Designing a small helical binder against a Chloroflexota sortase

A phenylalanine on a helix of the target offers a broad, greasy ring to an incoming binder, with leucines and charged loop residues nearby. The target is a sortase from a Chloroflexota bacterium, possibly a single domain of it, and the binder is an 84-residue miniprotein. All structures here are predicted, and every verdict on binding is computed from them rather than measured.

Target sequence: MATRVRVPALGIDLPVMRQPGSYPACNVAMYLRDLKQPGQGGPTYLYAHARTGMFLPLLTRSQVNNGAGMIGMTVEVYTGDNRKFVYRINEVRRHALDLRAIFARGSESLWLQTSEGPKGTVPKLQVGASLVSSGTASHAVAHPVPRPVACG

Starting binder: LKGMSAKEQLKELVKSHEKIVEMFKQIDKKPDPKLTDKAFDDMEEFYKNFKDTKAEFKGDKKFQKELKKLLDKYAKFLVKILGN

Backbone model:
Amino acid sequence: MATRVRVPALGIDLPVMRQPGSYPACNVAMYLRDLKQPGQGGPTYLYAHARTGMFLPLLTRSQVNNGAGMIGMTVEVYTGDNRKFVYRINEVRRHALDLRAIFARGSESLWLQTSEGPKGTVPKLQVGASLVSSGTASHAVAHPVPRPVACG
Amino acid sequence: LKGMSAKEQLKELVKSHEKIVEMFKQIDKKPDPKLTDKAFDDMEEFYKNFKDTKAEFKGDKKFQKELKKLLDKYAKFLVKILGN
């Protein structure tokens, strides 16, 4: 199970957990349980709010040249079994209204989702990445303490 | 859902989807951590069953279109509950 996501070029570094309530929590990213986890041969789907300290930098970059500047950026995902998966961003989907494209994927991929506006905004940004490498990680690095809060 | 006809399996998948939607309506009215965990468990089971049904009836093009309609509904529902 994913436990941490980092996008170094954008200063993103968040613990990852399952969604703890009916609305996504702040201070964490969350994974969609329906889909695959890193290394399981299918899409992994992580989502977080478009807020400072969370996934806002993805939204901000997506608004410049349709997010072309994010192509090639590294995404690192850690898992609870002390592994590190390194992905490279290769696709930016703006104004998404559903997850159909993600459900259609049959191979290893990573997807980062955030809202394209304030609470209640329907369109989503979906940033896709392909797996580059994987390896071991220390327990301490792979197990950040999540501190989920209600979004205020 | 193995052992059922295509139509019966689709009926069960639609029922499962509608139950999940209703669970989220209840959670929206009153936060409930146990019901939320149950709802996400049921979502995982729904999609597992959906994939199994899709694979079982792979050769039935008309039925695959019906399954796609259901998946489209679910994908739209997901965007709503995974919202930010």
């Amino acid at each position: 199970m994913a436990t941490r996501v980092r996008v170094p070029a954008l200063g993103i570094d968040l613990p990852v957990m399952r969604q703890p309530g009916s609305y996504p929590a702040c201070n964490v990213a969350m994974y969609l349980r329906d889909l695959k986890q890193p290394g399981q041969g299918g899409p992994t789907y992580l989502y977080a709010h478009a807020r400072t300290g969370m996934f806002l930098p993805l939204l901000t970059r997506s608004q410049v040249n349709n997010g072309a500047g994010m192509i090639g950026m590294t995404v690192e995902v850690y898992t609870g079994d002390n592994r590190k998966f390194v992905y490279r961003i290769n696709e930016v989907r703006r104004h998404a209204l559903d997850l159909r494209a993600i459900f259609a994927r049959g191979s290893e991929s990573l997807w980062l989702q955030t809202s394209e506006g304030p609470k209640g905004t329907v369109p989503k940004l979906q940033v896709g990445a392909s797996l580059v490498s994987s390896g071991t990680a220390s327990h301490a690095v792979a197990h950040p303490v999540p501190r989920p809060v209600a979004c205020g | 859902l193995k052992g059922m006809s295509a139509k019966e399996q689709l009926k069960e998948l639609v029922k499962s989807h509608e139950k999940i939607v209703e669970m989220f309506k209840q959670i929206d009215k009153k936060p409930d951590p146990k019901l939320t965990d149950k709802a996400f468990d049921d979502m995982e089971e729904f999609y597992k069953n959906f994939k199994d049904t899709k694979a079982e009836f792979k050769g039935d093009k008309k039925f695959q279109k019906e399954l796609k309609k259901l998946l489209d509904k679910y994908a739209k529902f997901l965007v709503k509950i995974l919202g930010n």

The binder's second helix faces the target's Arg18, Arg33 and Asp34, while its third runs past that phenylalanine, Phe103, and Leu99. Each mutant is made from the best design so far and compared with it.

The first mutant combines E44R and D72P. The binder's Glu44 forms a salt bridge with the target's Arg33 and a backbone hydrogen bond to Asp34, while its Asp72 pairs with Arg100. Predicted binding is essentially unchanged, and neither substitution is kept. Arg44 rests against Asp34, and Pro72 has no lasting contact. The binder's Asp37 picks up Arg33, which may offset the losses.

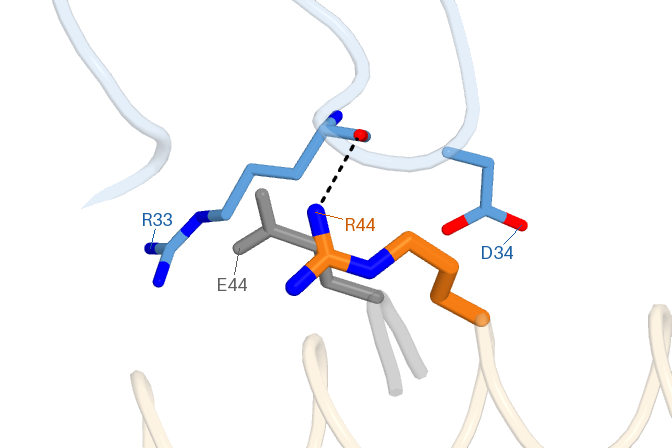
E44R beside the target's Arg33 and Asp34, with the old side chain gray, the new one orange and target residues blue. Only one of the repeated predictions is pictured each time, with dashes for its possible hydrogen bonds; the discussion ignores those that don't recur across predictions.

L71Q alters a third-helix leucine that lies against the target's Phe103. The mutant ranks about the same and is set aside. Glutamine only grazes the ring, suggesting that this hydrophobic contact contributes little.

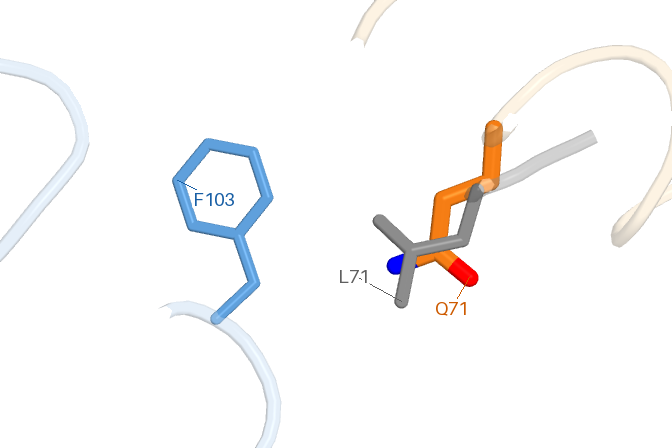
L71Q with the target's Phe103.

M43Q and I81V come together. The binder's Met43 brushes the target's Leu32 and Asp34, and its Ile81 brushes Gln19, Ser22 and Pro24. The pair ranks worse. No reliable binding arrangement emerges, and such faint contacts neither explain the loss nor show which substitution causes it.

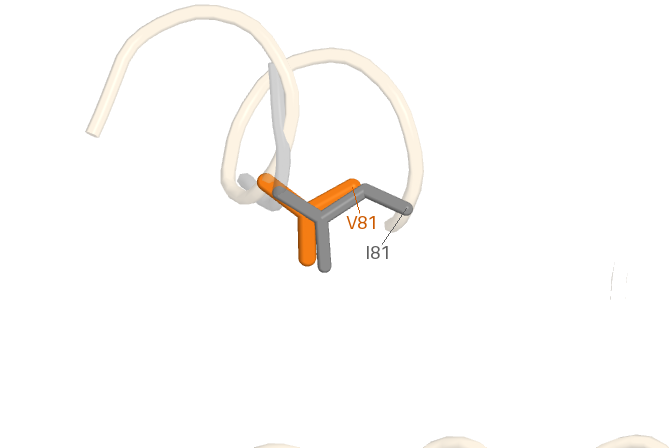
I81V, with no target residue near enough to draw.

N84G changes the binder's last residue, which touches the target's His49 and Ser115 and hydrogen bonds to the His49 backbone. Predicted binding is improved, and this becomes the best design so far. Gly84 makes a backbone-to-backbone hydrogen bond with the target's Gly120, perhaps because glycine lets the tail settle more freely.

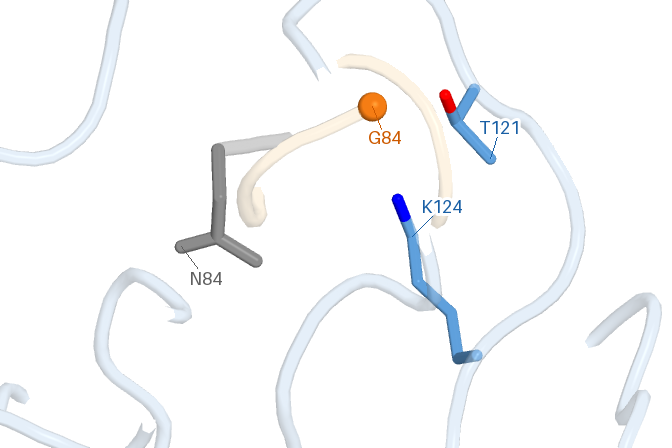
N84G near the target's Thr121 and Lys124, with the old binder overlaid on the new pose.

L82R replaces a leucine nestled against the target's Leu32, Tyr45 and Tyr47. This mutant is predicted to bind far worse. It cannot be placed with confidence, probably because a long, charged side chain is costly to bury among hydrophobic groups.

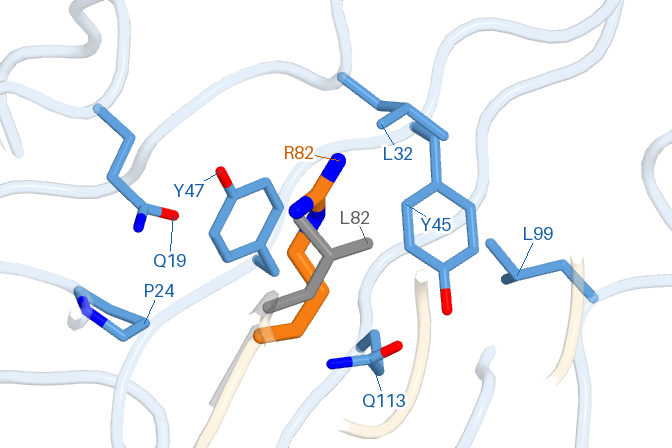
L82R among target residues including Leu32, Tyr45 and Tyr47.

In the second helix, F40R exchanges a ring that leans on the target's Gln19. The substitution is expected to hurt greatly. The pose becomes uncertain, plausibly because flat packing is lost and a positive charge arrives near the target's Arg18 and Arg33.

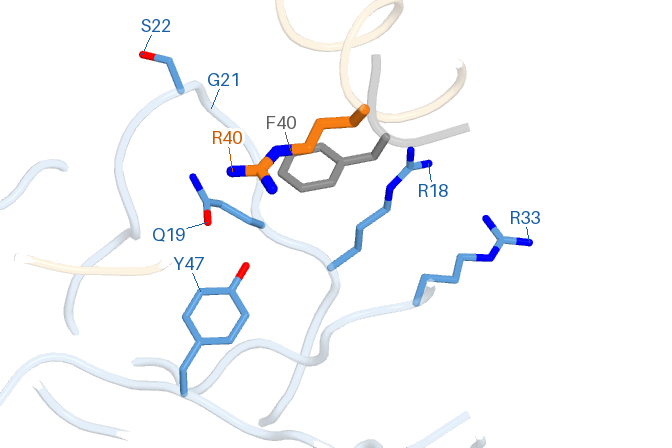
F40R with target residues including Arg18, Gln19 and Arg33.

Y74N concerns a binder tyrosine that hydrogen bonds to the target's Asp34 and presses against both it and Phe103. Predicted binding is reduced. There is no dependable pose to inspect, but asparagine may be too short to reach Asp34.

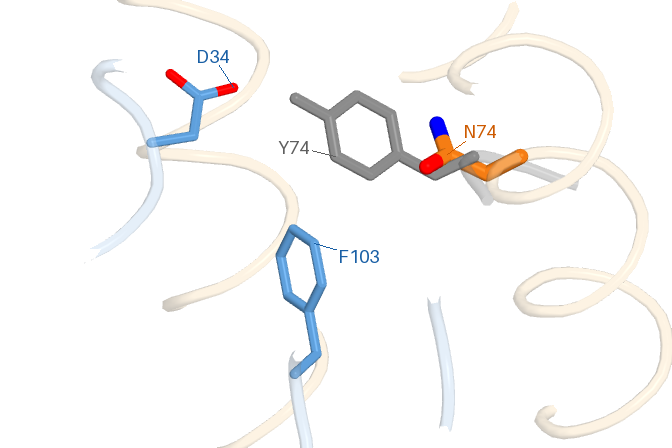
Y74N with the target's Asp34 and Phe103.

D37E lengthens a second-helix acid that forms a salt bridge with the target's Arg18. The mutant ranks better, so Glu37 joins Gly84 in the best design so far. The bridge persists, and the extra carbon may give it easier geometry. The tail's hydrogen bond to the target's Gly120 disappears, so that bond seems dispensable.

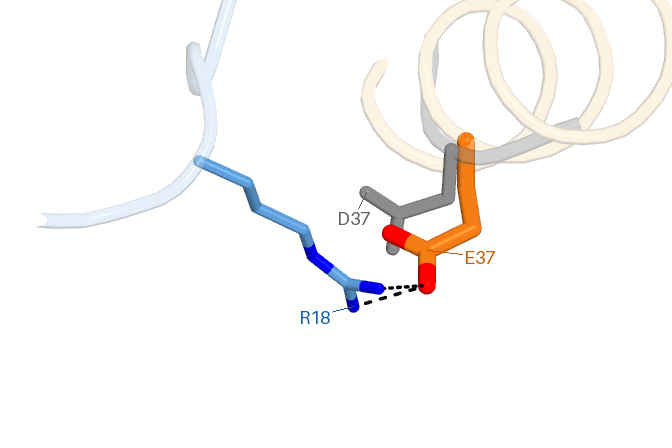
D37E with the target's Arg18.

M43L revisits the methionine that lightly touches the target's Leu32 and Asp34. The result ranks far worse. The model finds no convincing pose, which these marginal contacts do not explain. Since glutamine here also accompanies a loss, methionine's flexible, hydrophobic chain may support the binder's own helix packing.

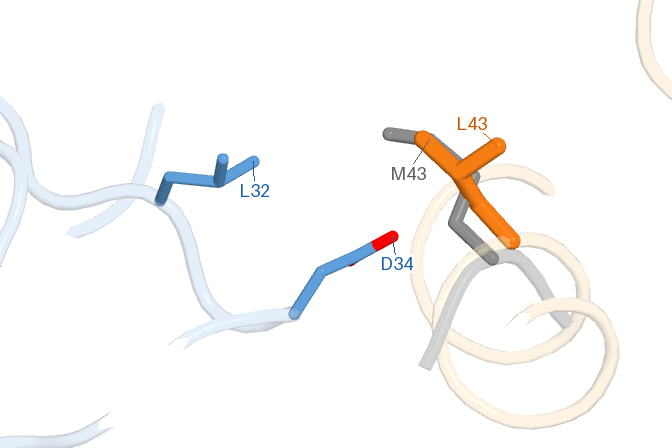
M43L with the target's Leu32 and Asp34.

V79A trims a third-helix valine that sits against the target's Leu97, Asp98 and Lys124. It is expected to hurt binding. Alanine only skims those residues and Leu99, so valine's branches probably fill useful space.

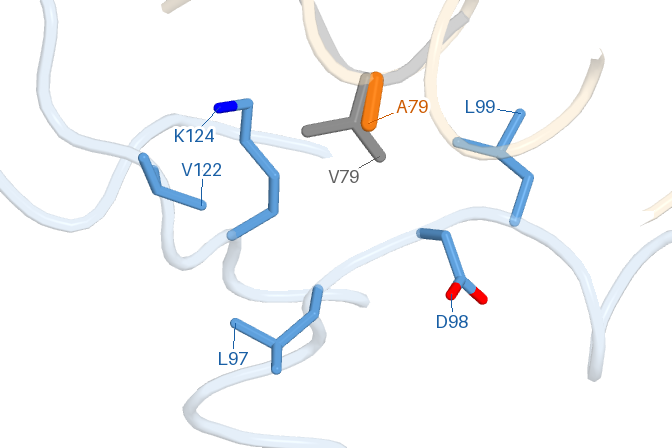
V79A with the target's Leu97, Asp98, Leu99, Val122 and Lys124.

Y47F removes the hydroxyl from the binder's Tyr47, which lies against the target's Asp34 and Phe103. Predicted binding is reduced. Phenylalanine keeps the same partners, so the contacts give no clear reason, though a hydroxyl may suit this partly polar spot.

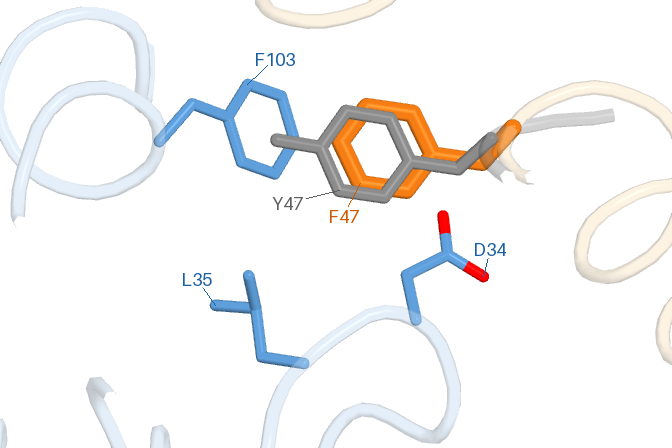
Y47F with the target's Asp34, Leu35 and Phe103.

Y74I and L78M alter successive turns of the third helix. The binder's Tyr74 engages the target's Asp34 and Phe103, and its Leu78 meets Leu32, Leu99 and Phe103. Together they rank far worse, with no trustworthy pose. Isoleucine cannot hydrogen bond to Asp34, and methionine may fit the hydrophobic patch less well, but their effects cannot be separated.

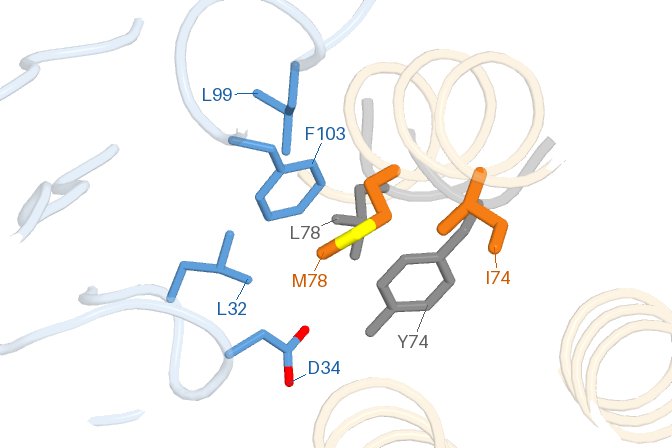
Y74I and L78M with the target's Leu32, Asp34, Leu99 and Phe103.

E44R and Y74N now appear together, replacing the glutamate paired with the target's Arg33 and the tyrosine bonded to Asp34. The mutant is predicted to bind far worse, and its placement is unresolved. The drop exceeds that of Y74N alone in an earlier design, so losing both neighboring polar links may compound the damage.

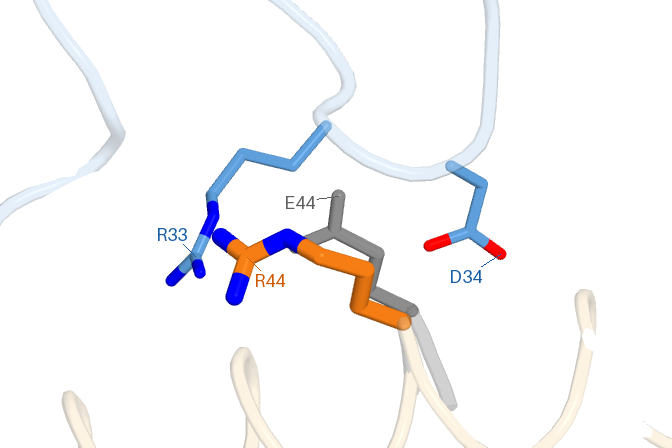
E44R with the target's Arg33 and Asp34, the mutant overlaid on the earlier design's pose.

E44L changes that same partner of the target's Arg33 on its own. It ranks worse. Leucine still touches Arg33 but cannot pair with its charge. The bridge seems useful, although the first mutant suggests that its loss can be offset.

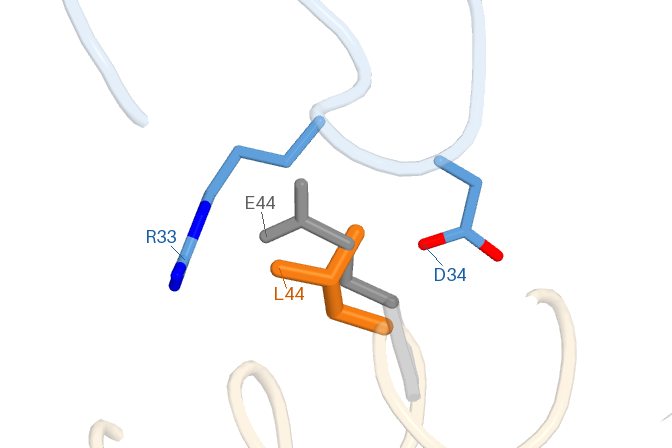
E44L with the target's Arg33 and Asp34.

E37K reverses the charge of the binder residue paired with the target's Arg18. Predicted binding is reduced. Lys37 now sits near a like charge, and the likely repulsion is evidently not made good when the binder's Asp41 takes over the bridge.

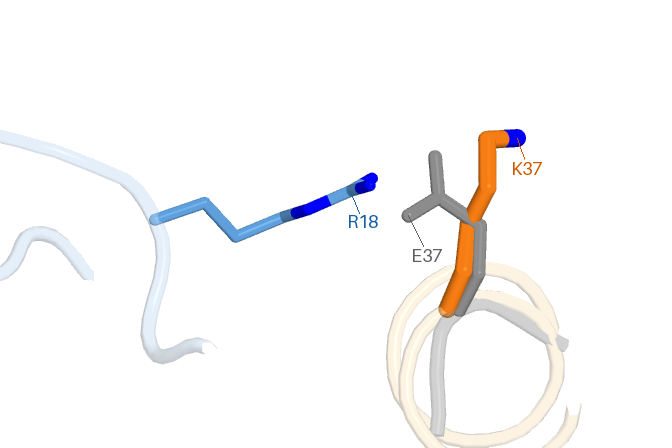
E37K with the target's Arg18.

L71Q returns alongside Y74R. Both original binder residues touch the target's Phe103, and Tyr74 also hydrogen bonds to Asp34. This mutant is predicted to bind far better and becomes the best design so far. Gln71 stays against Phe103, while Arg74 forms a salt bridge with Asp34. Farther off, the binder's Asp32 and Thr36 gain hydrogen bonds to the target's Ser22. Since L71Q alone made little difference, the new charge pair is the likelier cause.

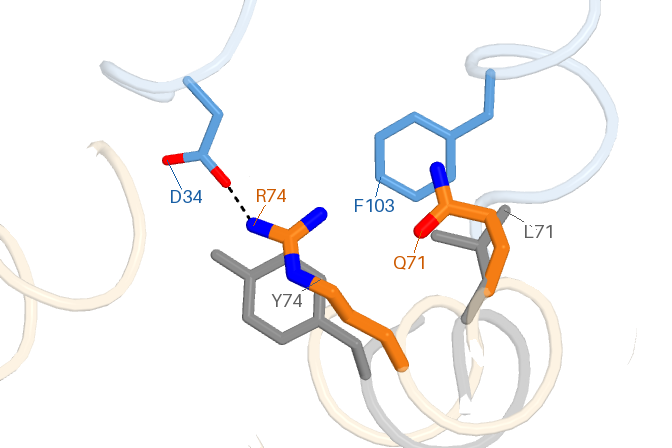
Y74R and L71Q with the target's Asp34 and Phe103.

F40L is paired with E44R. The binder's Phe40 covers the target's Gln19 and Arg33, and its Glu44 bridges to Arg33. The combination ranks far worse and yields no credible pose. Less packing and a reversed charge beside Arg33 could each contribute.

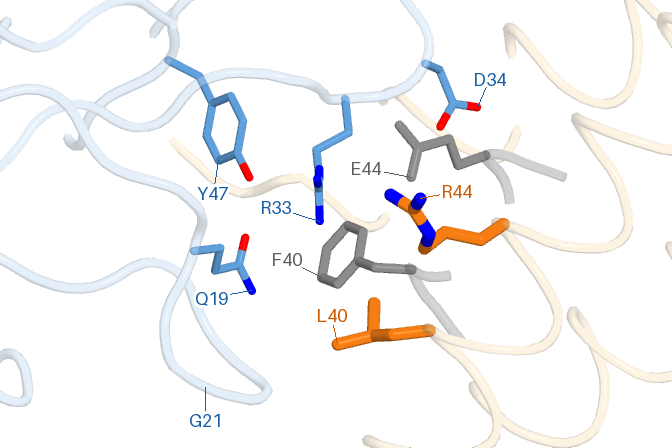
F40L and E44R with target residues including Gln19, Arg33 and Asp34.

R74Y puts tyrosine back in place of the arginine bridging to the target's Asp34, leaving Gln71 as it is. Predicted binding is sharply reduced. Tyrosine recovers its old contacts with Asp34 and Phe103, but the hydrogen bonds to the target's Ser22 vanish. This isolates the value of Arg74: a long, positively charged side chain appears to suit Asp34 better than a neutral hydroxyl, and may adjust how the whole binder sits.

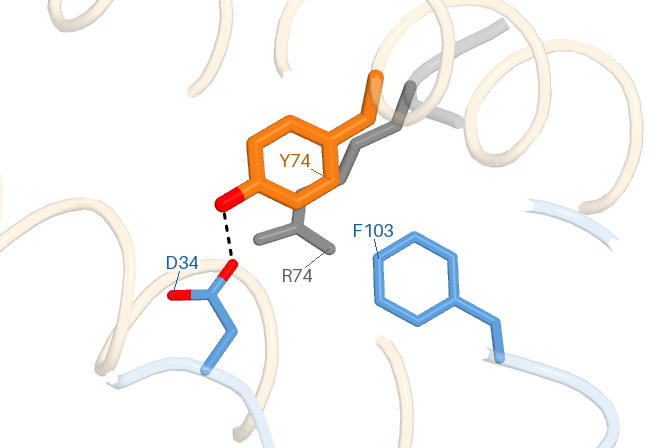
R74Y with the target's Asp34 and Phe103.

I27E changes a first-helix isoleucine resting on the target's Ser22. The substitution is expected to hurt considerably. Glutamate finds no stable partner, and the binder's Asp32 and Thr36 lose their hold on Ser22. A hydrophobic side chain here may keep this end of the binder in position.

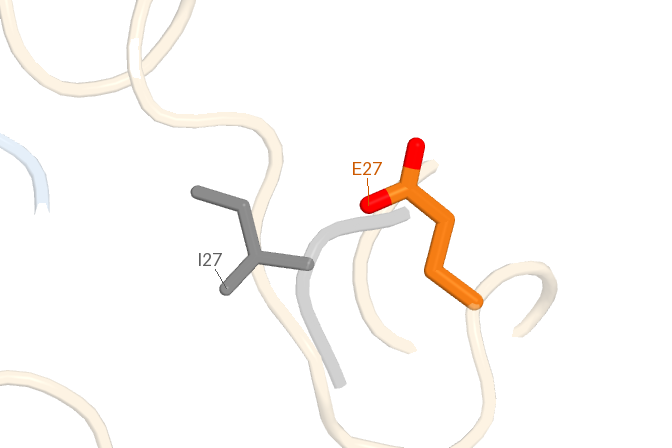
I27E, with the old binder overlaid on the new pose and no target residue near enough to draw.

The best design overall carries D37E, L71Q, Y74R and N84G. It ranks far better than the starting binder, and its interface is predicted with confidence.

Final binder: LKGMSAKEQLKELVKSHEKIVEMFKQIDKKPDPKLTEKAFDDMEEFYKNFKDTKAEFKGDKKFQKELKKLQDKRAKFLVKILGG

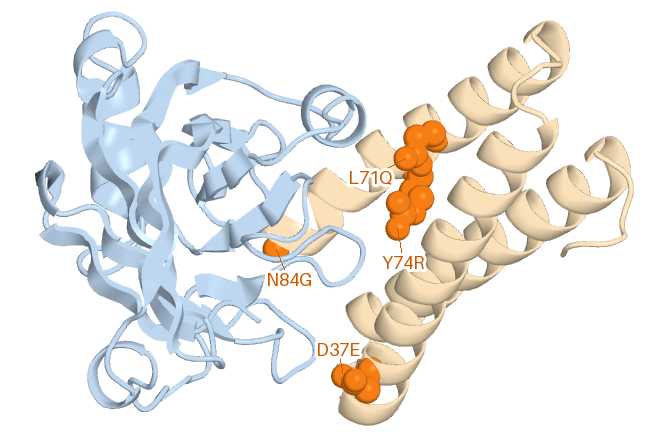
The final complex, with the target pale blue, the binder pale orange and side chains that differ from the start as orange spheres.

The predictions favor a binder that matches this target's charges and covers its hydrophobic patches. Arginine at binder position 74, facing the target's Asp34, brings the clearest gain, and glutamates at 37 and 44 suit the target's Arg18 and Arg33. On the binder, Leu82 fits against the target's Leu32, Tyr45 and Tyr47, Val79 against Leu97, Phe40 against Gln19 and Arg33, and Ile27 against Ser22. The binder's Met43 and Tyr47 are best retained, as is Leu78, though it is never changed alone. Glycine is preferred to asparagine at the tail, and position 71 accepts a polar residue. The models disfavor charges at binder positions 27, 40 and 82, a positive charge at 37, leucine at 44, and shorter side chains at 74 and 79.